Designing a minibinder for the GreA surface

The chemical problem at this site on GreA, a bacterial transcription elongation factor (here from the SAR202 cluster), was its mixed character: an acidic loop, a serine- and threonine-rich stretch and a hydrophobic patch bordered by a lysine. The starting binder was a 64-residue, three-helix protein. Every structure and binding outcome here came from computation, and nothing was measured.

Target: MHSGSQLSQEGYDRLVAQLEDLKDQRALVLEDIKRAMADKDFRENAPLDAAKDQQGIIELRIRELEASINNAQILPVGASSKVARSSVGAKITLKDTNSGKTVAYTLVDVREADVTEGKISTTSPVGQALLDRSVGDEVTINVPKGTLRYQVQRITGIS

Starting binder: DERRQAREFRRAYRRLLRRLRRRGLPELIDRLADAYFWYENSRLSFDEAIDAIDDIERDARRRR

Modelled complex:
């Protein structure tokens, strides 16, 4: 049994929009297949081969995305409380121990990830470093040309 | 200047993120997120960040 993805409502909506986009792409690939099949020489029909390859990719992605949507557990947006340890859905406030600057990230499923919004995927190296942390923990993240050092200041859940 | 470079990189990041989401390529989304995170923390230069985007786009094209 696959554990469902834990998503915000906004993340769920993005998956649904992505699914609609894939269904549109599927329709276009079907038209490409139809055009390629109108070609009488199948031995040299690279467009047909390419279209069939793309069809298989799109169908697989649709199945995966439908499974994610069907098994999604939507975490309530806007409900915040302090929690003891970070997990998916948590907002983590960090202090850079060198600069003293404070930053905050929300741990999300990769499909919701957008660093410009402070949403860090739990499968990324940065997200992995921030999982299962408690207030006061020092987190070291290996990056090009050194490390980043943070101290966890606050953890709030989106229960 | 650095501000123009940051805006250019953010635009490239968002454009690629939309494409990767639409295609369902989560491993590349994570790589793109790493590149943005590193650039924002001054651990990649602008040129290195753009190279990372180019590498991700190339890998995305190779995936069938």
């Amino acid at each position: 049994m696959h554990s469902g993805s834990q998503l915000s409502q906004e993340g769920y909506d993005r998956l649904v929009a992505q699914l609609e986009d894939l269904k549109d792409q599927r329709a276009l690939v079907l038209e490409d297949i139809k055009r390629a099949m109108a070609d009488k020489d199948f031995r040299e029909n690279a467009p047909l081969d390419a279209a069939k390859d793309q069809q298989g990719i799109i169908e697989l992605r649709i199945r995966e995305l439908e499974a994610s949507i069907n098994n999604a557990q939507i975490l309530p947006v806007g409900a915040s409380s302090k929690v003891a340890r970070s997990s998916v859905g948590a907002k983590i406030t960090l202090k850079d121990t060198n600069s003293g600057k404070t930053v905050a990230y929300t741990l999300v499923d990769v499909r919701e990830a957008d660093v410009t919004e402070g949403k860090i995927s739990t499968t990324s190296p940065v997200g992995q470093a921030l999982l299962d942390r408690s207030v006061g923990d020092e987190v070291t993240i290996n990056v090009p040309k050194g490390t980043l050092r943070y101290q966890v200041q606050r953890i709030t859940g989106i229960s | 200047d650095e501000r123009r470079q940051a805006r250019e990189f953010r635009r490239a990041y968002r454009r690629l993120l939309r494409r990767l989401r639409r295609r369902g390529l989560p491993e590349l989304i994570d790589r793109l997120a790493d590149a943005y995170f590193w650039y924002e923390n001054s651990r990649l230069s602008f040129d290195e960040a753009i190279d990372a985007i180019d590498d991700i786009e190339r890998d995305a094209r190779r995936r069938r």

Residues numbered above 100 are the target's, and the rest are the binder's unless stated otherwise. Each mutant was made from, and compared with, the baseline, meaning the best design so far.

The first mutant combined Y13I and G24S. Tyr13, in helix 1, hydrogen-bonded to Asp114 and the Val115 backbone and lay against Thr116; Gly24 had no steady contact. Modelled with the target, this seemed a much weaker binder. Ile13 kept only the Thr116 contact, suggesting that the acidic loop favored a hydrogen-bond donor.

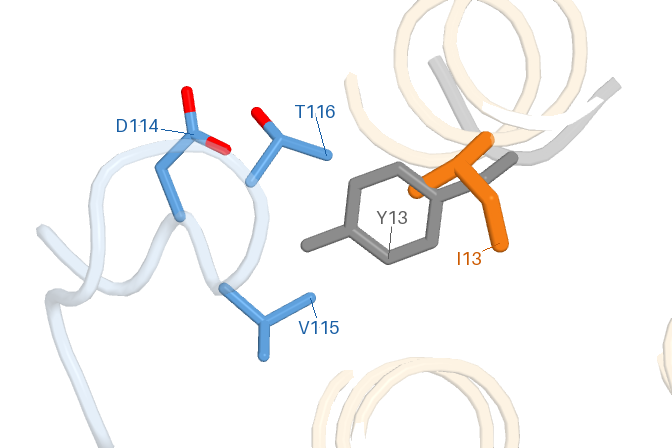
Y13I beside Asp114, Val115 and Thr116, with the old side chain gray, the new one orange and target residues blue. Each close-up shows one of several predicted models, with close polar atoms joined by dashes; only those that persist from model to model count as bonds in the text.

Next came R21M with A33L. Arg21 bonded to the Ala113 backbone, near the target's like-charged Arg14, while Ala33 grazed Val115. In predicted binding, this was a step backward. Met21 rested on Arg111, and Leu33 on Ala113 and Val115. The extra nonpolar contact may not have repaid the lost hydrogen bond.

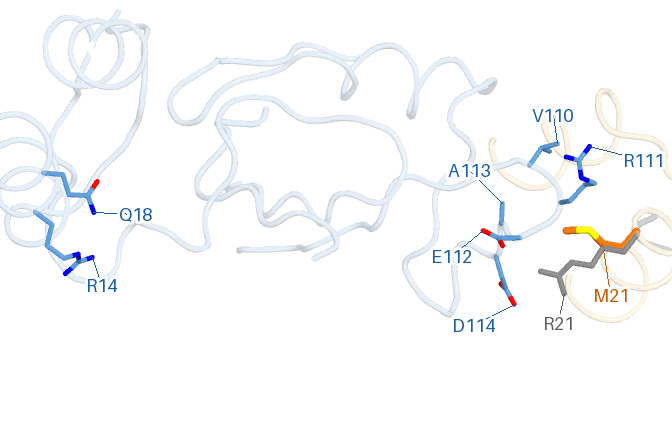
R21M near target residues Arg14, Arg111 and Ala113.

Y13W with R21M replaced both helix 1 residues that hydrogen-bonded to the acidic loop. The prediction amounted to a major downgrade. The binder could not be placed reliably, perhaps because both anchors changed together.

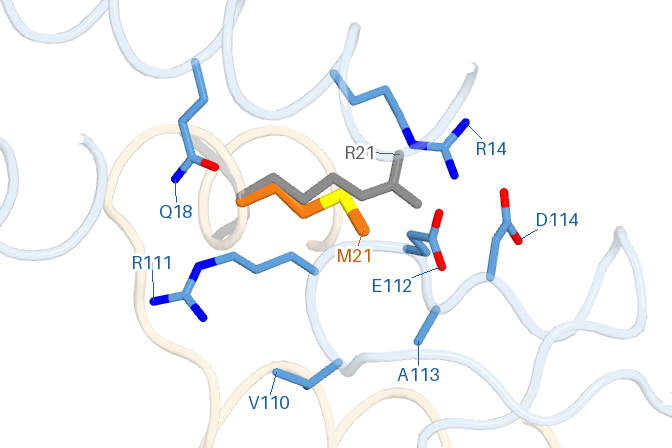
R21M overlaid on the baseline pose, near Arg111 and Ala113.

Y36R changed a helix 2 ring lying on Val115 and Thr116, while R23V and R64I changed residues without steady contacts. By the model, this likely diminished binding. Arg36 touched the same pair and Arg21 gained backbone bonds, so the contacts did not explain the drop.

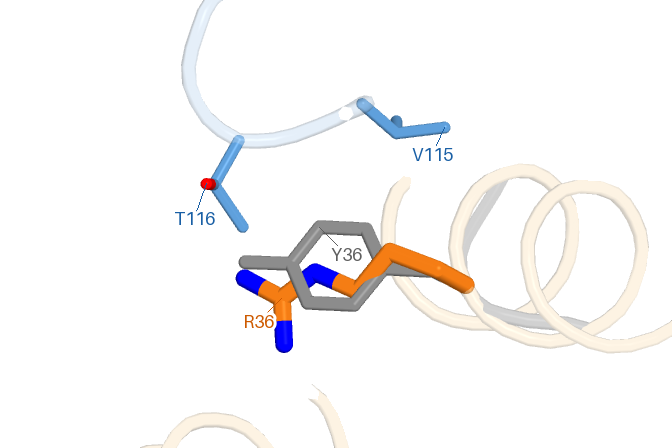
Y36R beside Val115 and Thr116.

F37Q came with R23E, outside the interface. Phe37 nestled among Tyr105, Val126, Ile141 and Leu148. The modelled mutant appeared to bind more weakly. Gln37 hydrogen-bonded to Tyr105 and touched Val115 but left the other three; an amide was probably poor cover for this greasy patch.

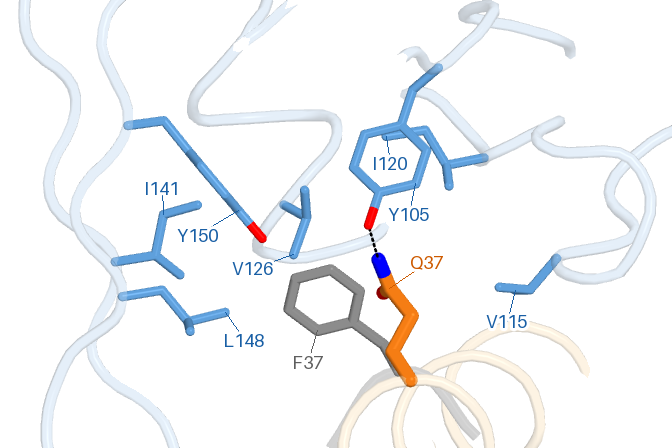
F37Q among Tyr105, Val126, Ile141 and Leu148.

Y13R and R21G returned to the two hydrogen-bond donors in helix 1. Computed binding fell far behind the baseline. No trustworthy complex emerged, which suggested that a positive charge at 13 could not make up for removing both original side chains.

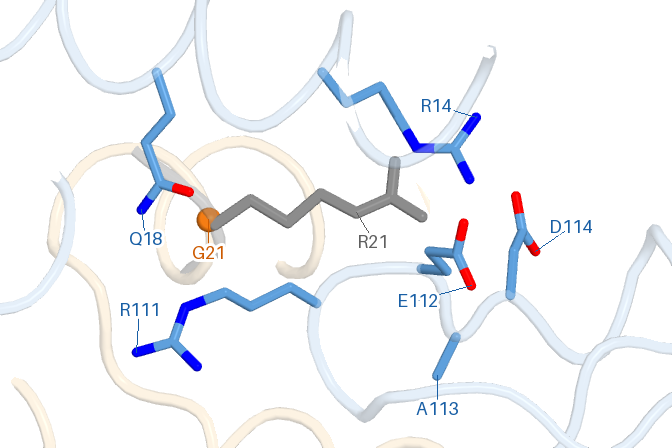
R21G overlaid on the baseline pose, near Arg111 and Ala113.

Another mutant carried R23Q, D30N and W38F. Arg23 was off the interface, Asp30 hydrogen-bonded to Ser121 and Thr123, and Trp38 covered Val143 and Pro144. The set came out neutral for predicted binding. Asn30 and Phe38 preserved those interactions, as similar side chains often do, but none of the substitutions was kept.

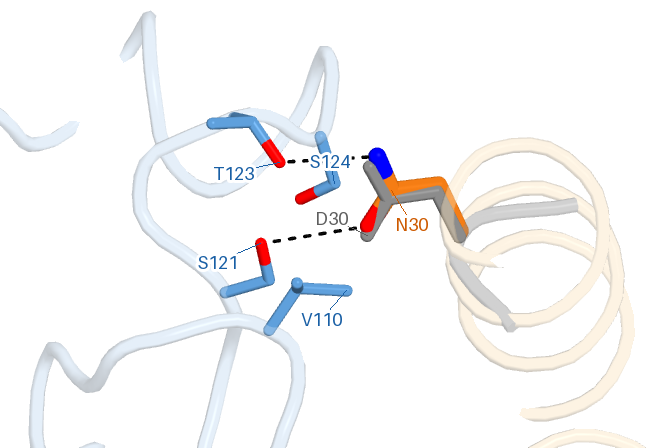
D30N beside Ser121, Thr123 and Ser124.

Y13L, R14Q and P26Y altered the loop-bonding tyrosine, an arginine that brushed Thr116 and a proline on Val110. The model indicated that they likely reduced binding. Gln14 bonded to Thr116 and Tyr26 reached Arg111, but Leu13 only touched Val115, and Ile29 left Val110. The missing tyrosine bonds were again a plausible cost.

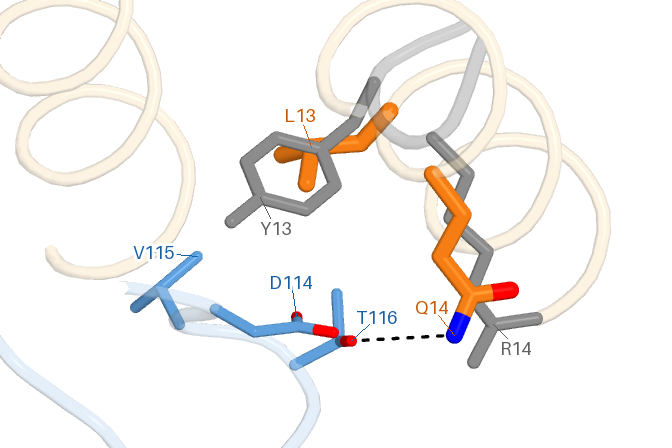
Y13L and R14Q beside Asp114, Val115 and Thr116.

L25G, L44A and E48A trimmed a noncontacting loop leucine, a leucine against Pro144 and a glutamate salt-bridged to Lys145. In the model, this looked a far weaker binder. Neither alanine held onto the target, and Trp38 lost Val143, although Arg14 gained salt bridges to Asp114 and Glu117. Lost contacts or a floppier fold could have been responsible.

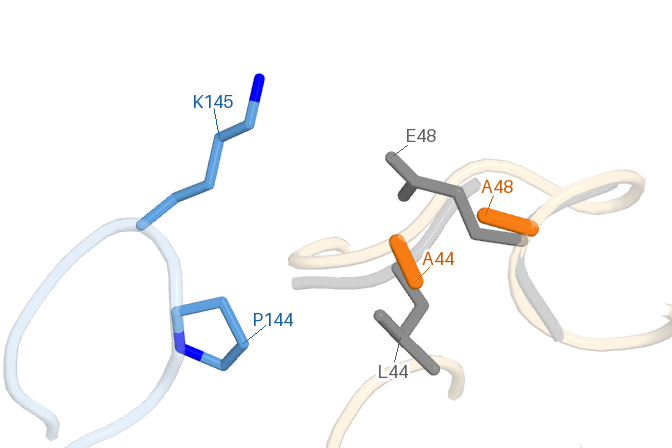
L44A and E48A near Pro144 and Lys145.

Y13M, R23K and D30T changed the tyrosine on the acidic loop, an off-interface arginine and the partner of Ser121 and Thr123. For predicted binding, this was a long step backward. The placement was too uncertain to read, possibly because two polar anchors were disturbed.

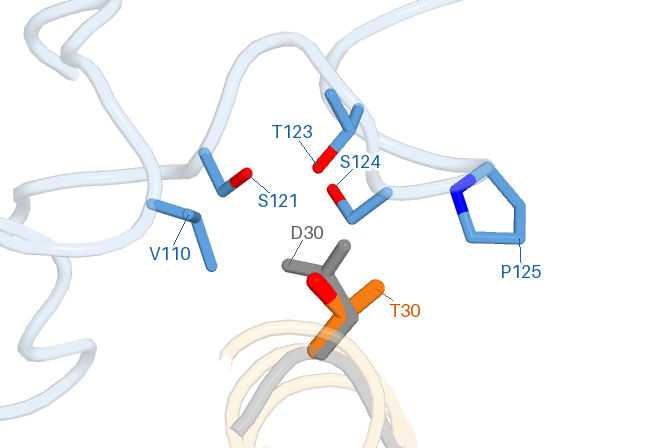
D30T overlaid on the baseline pose, near Ser121 and Thr123.

R14K was paired with D30N. Arg14 only skimmed Thr116, and Asp30 bonded to Ser121 and Thr123. The pair was a predicted upgrade and became the baseline. Lys14 salt-bridged Asp114 and Glu117 and bonded to Thr116, while Asn30 kept both hydrogen bonds. Charge pairing was the likelier explanation, since D30N had appeared in a neutral mutant, though neither was tested alone.

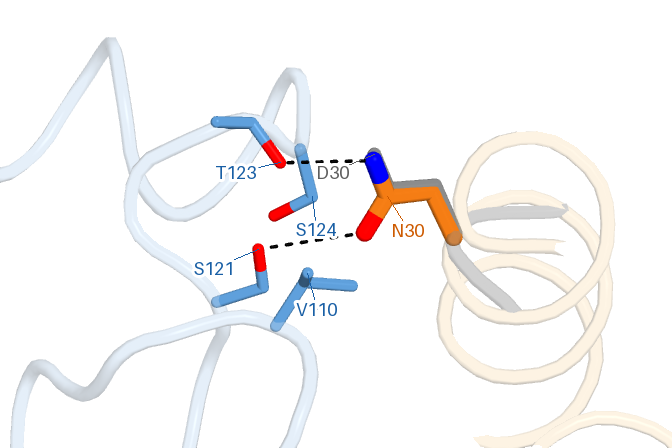
D30N beside Ser121 and Thr123, with the old binder overlaid on the new pose.

L17M replaced a leucine resting on Asp114, and N30D reverted the partner of Ser121 and Thr123. According to the model, binding likely dropped sharply. Asp30 kept its bonds, but Met17 just grazed Ala113 and Lys14 lost both salt bridges. Leu17 may have helped seat helix 1 against the loop.

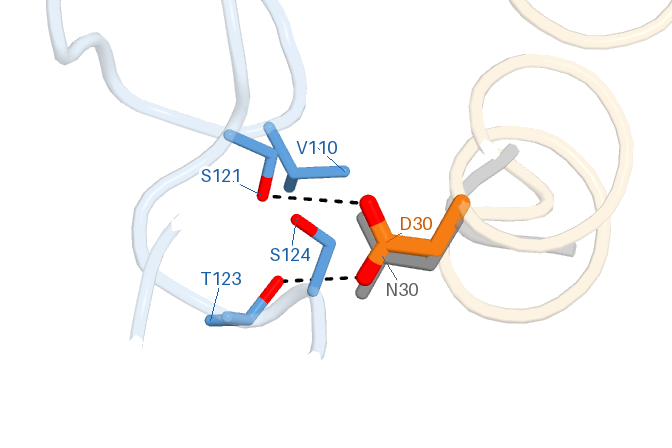
N30D beside Ser121, Thr123 and Ser124.

W38I and N41W came together. Trp38 covered Val143 and Pro144, while Asn41 touched Leu148 and bonded to Tyr150. The modelled mutant seemed considerably weaker. Trp41 still engaged both partners, but Ile38 lost Pro144 and Arg43 lost Val143. Aromatic rings stack well on proline, so the missing ring at 38 was one suspect, and bulk at 41 another.

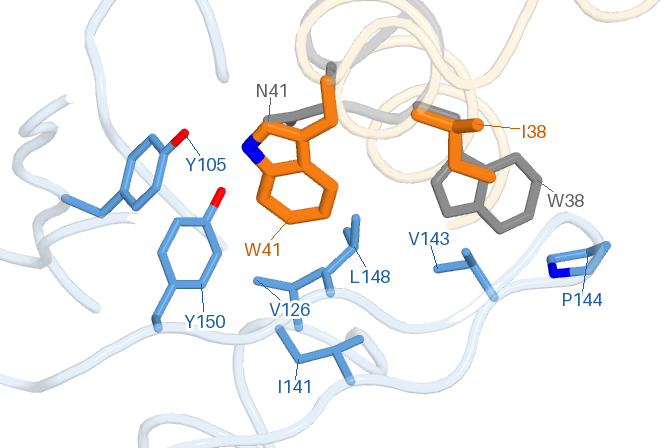
W38I and N41W near Val143, Pro144, Leu148 and Tyr150.

R21K and R43E followed. Arg21 now bonded to the backbones of Arg111 and Ala113; Arg43, in a loop, touched Val143 and Leu148 and bonded to the Thr147 backbone. Predicted binding improved, and both substitutions joined the baseline. Lys21 kept both bonds. Glu43 lay along Val143, Pro144 and Lys145, and both it and Ser42 bonded to Lys145 through backbone atoms. Reversing the charge beside that lysine plausibly helped, even without a salt bridge.

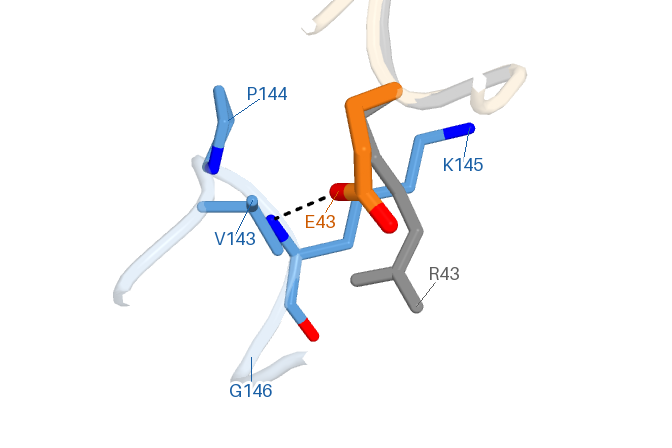
R43E beside Val143, Pro144 and Lys145, with the old binder overlaid on the new pose.

S42G and E43M replaced both of those Lys145 partners. The result was a computed downgrade. Gly42 made no steady contact and Met43 shifted to Val143 and Leu148. Glu48 regained its Lys145 salt bridge, but that apparently did not offset the lost hydrogen bonds.

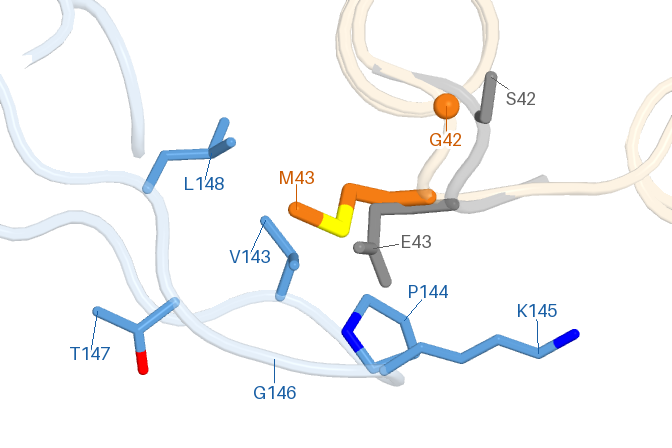
S42G and E43M near Val143, Lys145 and Leu148.

Y13I, F37Y and E43Q changed the residues on the acidic loop, the hydrophobic patch and Lys145, respectively. Going by the model, binding likely suffered badly. Tyr37 kept the patch and bonded to Tyr150, but Ile13 lacked the tyrosine's hydrogen bonds, Gln43 left Pro144, and Ser42 lost its bond. Y13I was a likely contributor, given the first mutant.

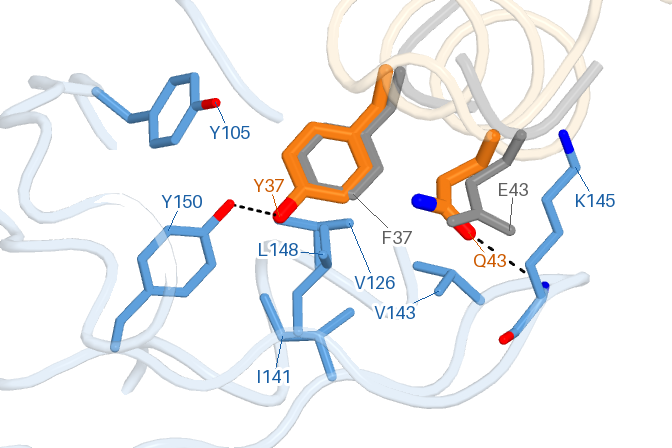
F37Y and E43Q near Tyr105, Lys145 and Tyr150.

D1S and D59E changed noncontacting residues, and A33G changed the alanine that grazed Val115. Modelled in the complex, this seemed a stronger binder and became the baseline. The contacts did not show why: Gly33 still just skimmed Val115, while Tyr13 lost its bond to Asp114 and Lys14 its bond to Thr116.

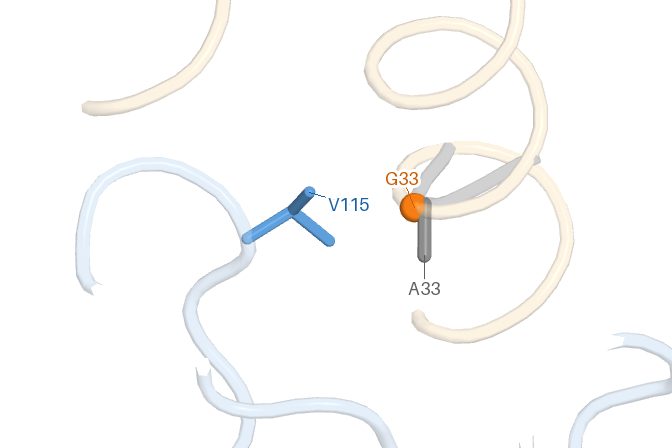
A33G beside Val115.

That mutant was the best overall, carrying D1S, R14K, R21K, D30N, A33G, R43E and D59E. It was predicted to bind far better than the start, with a confidently modelled interface.

Final binder: SERRQAREFRRAYKRLLRRLKRRGLPELINRLGDAYFWYENSELSFDEAIDAIDDIEREARRRR

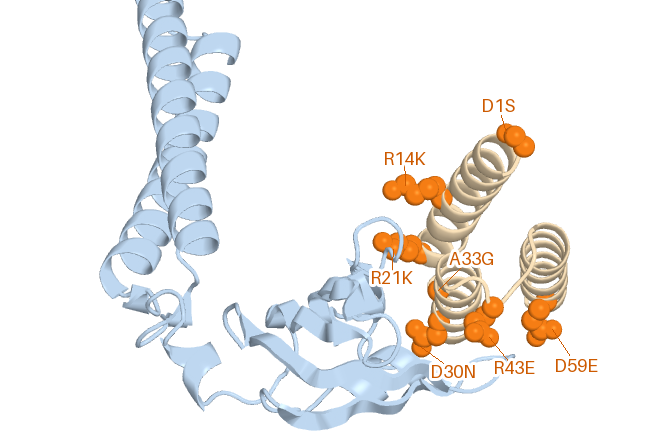
The final complex, with the target pale blue, the binder pale orange and side chains that differ from the start as orange spheres.

Since substitutions always came in groups, the lessons for single positions were inferences. At the acidic loop, the predictions favored Tyr13 bonding to the Val115 backbone, Lys14 pairing with Asp114 and Glu117, Leu17 against Asp114, and a lysine or arginine at 21 to bond with the backbone. In helix 2 they favored asparagine or aspartate at 30 for Ser121 and Thr123, a small residue at 33, and aromatics at 36, 37 and 38 over the nonpolar surfaces. Beside Lys145, they favored Ser42 and an acidic residue at 43.

The changes to avoid, going by the predictions, were replacing Tyr13, removing the donor at 21, putting a polar amide at 37, swapping the ring at 38 for bulk at 41, and trimming Leu25, Leu44 and Glu48 together.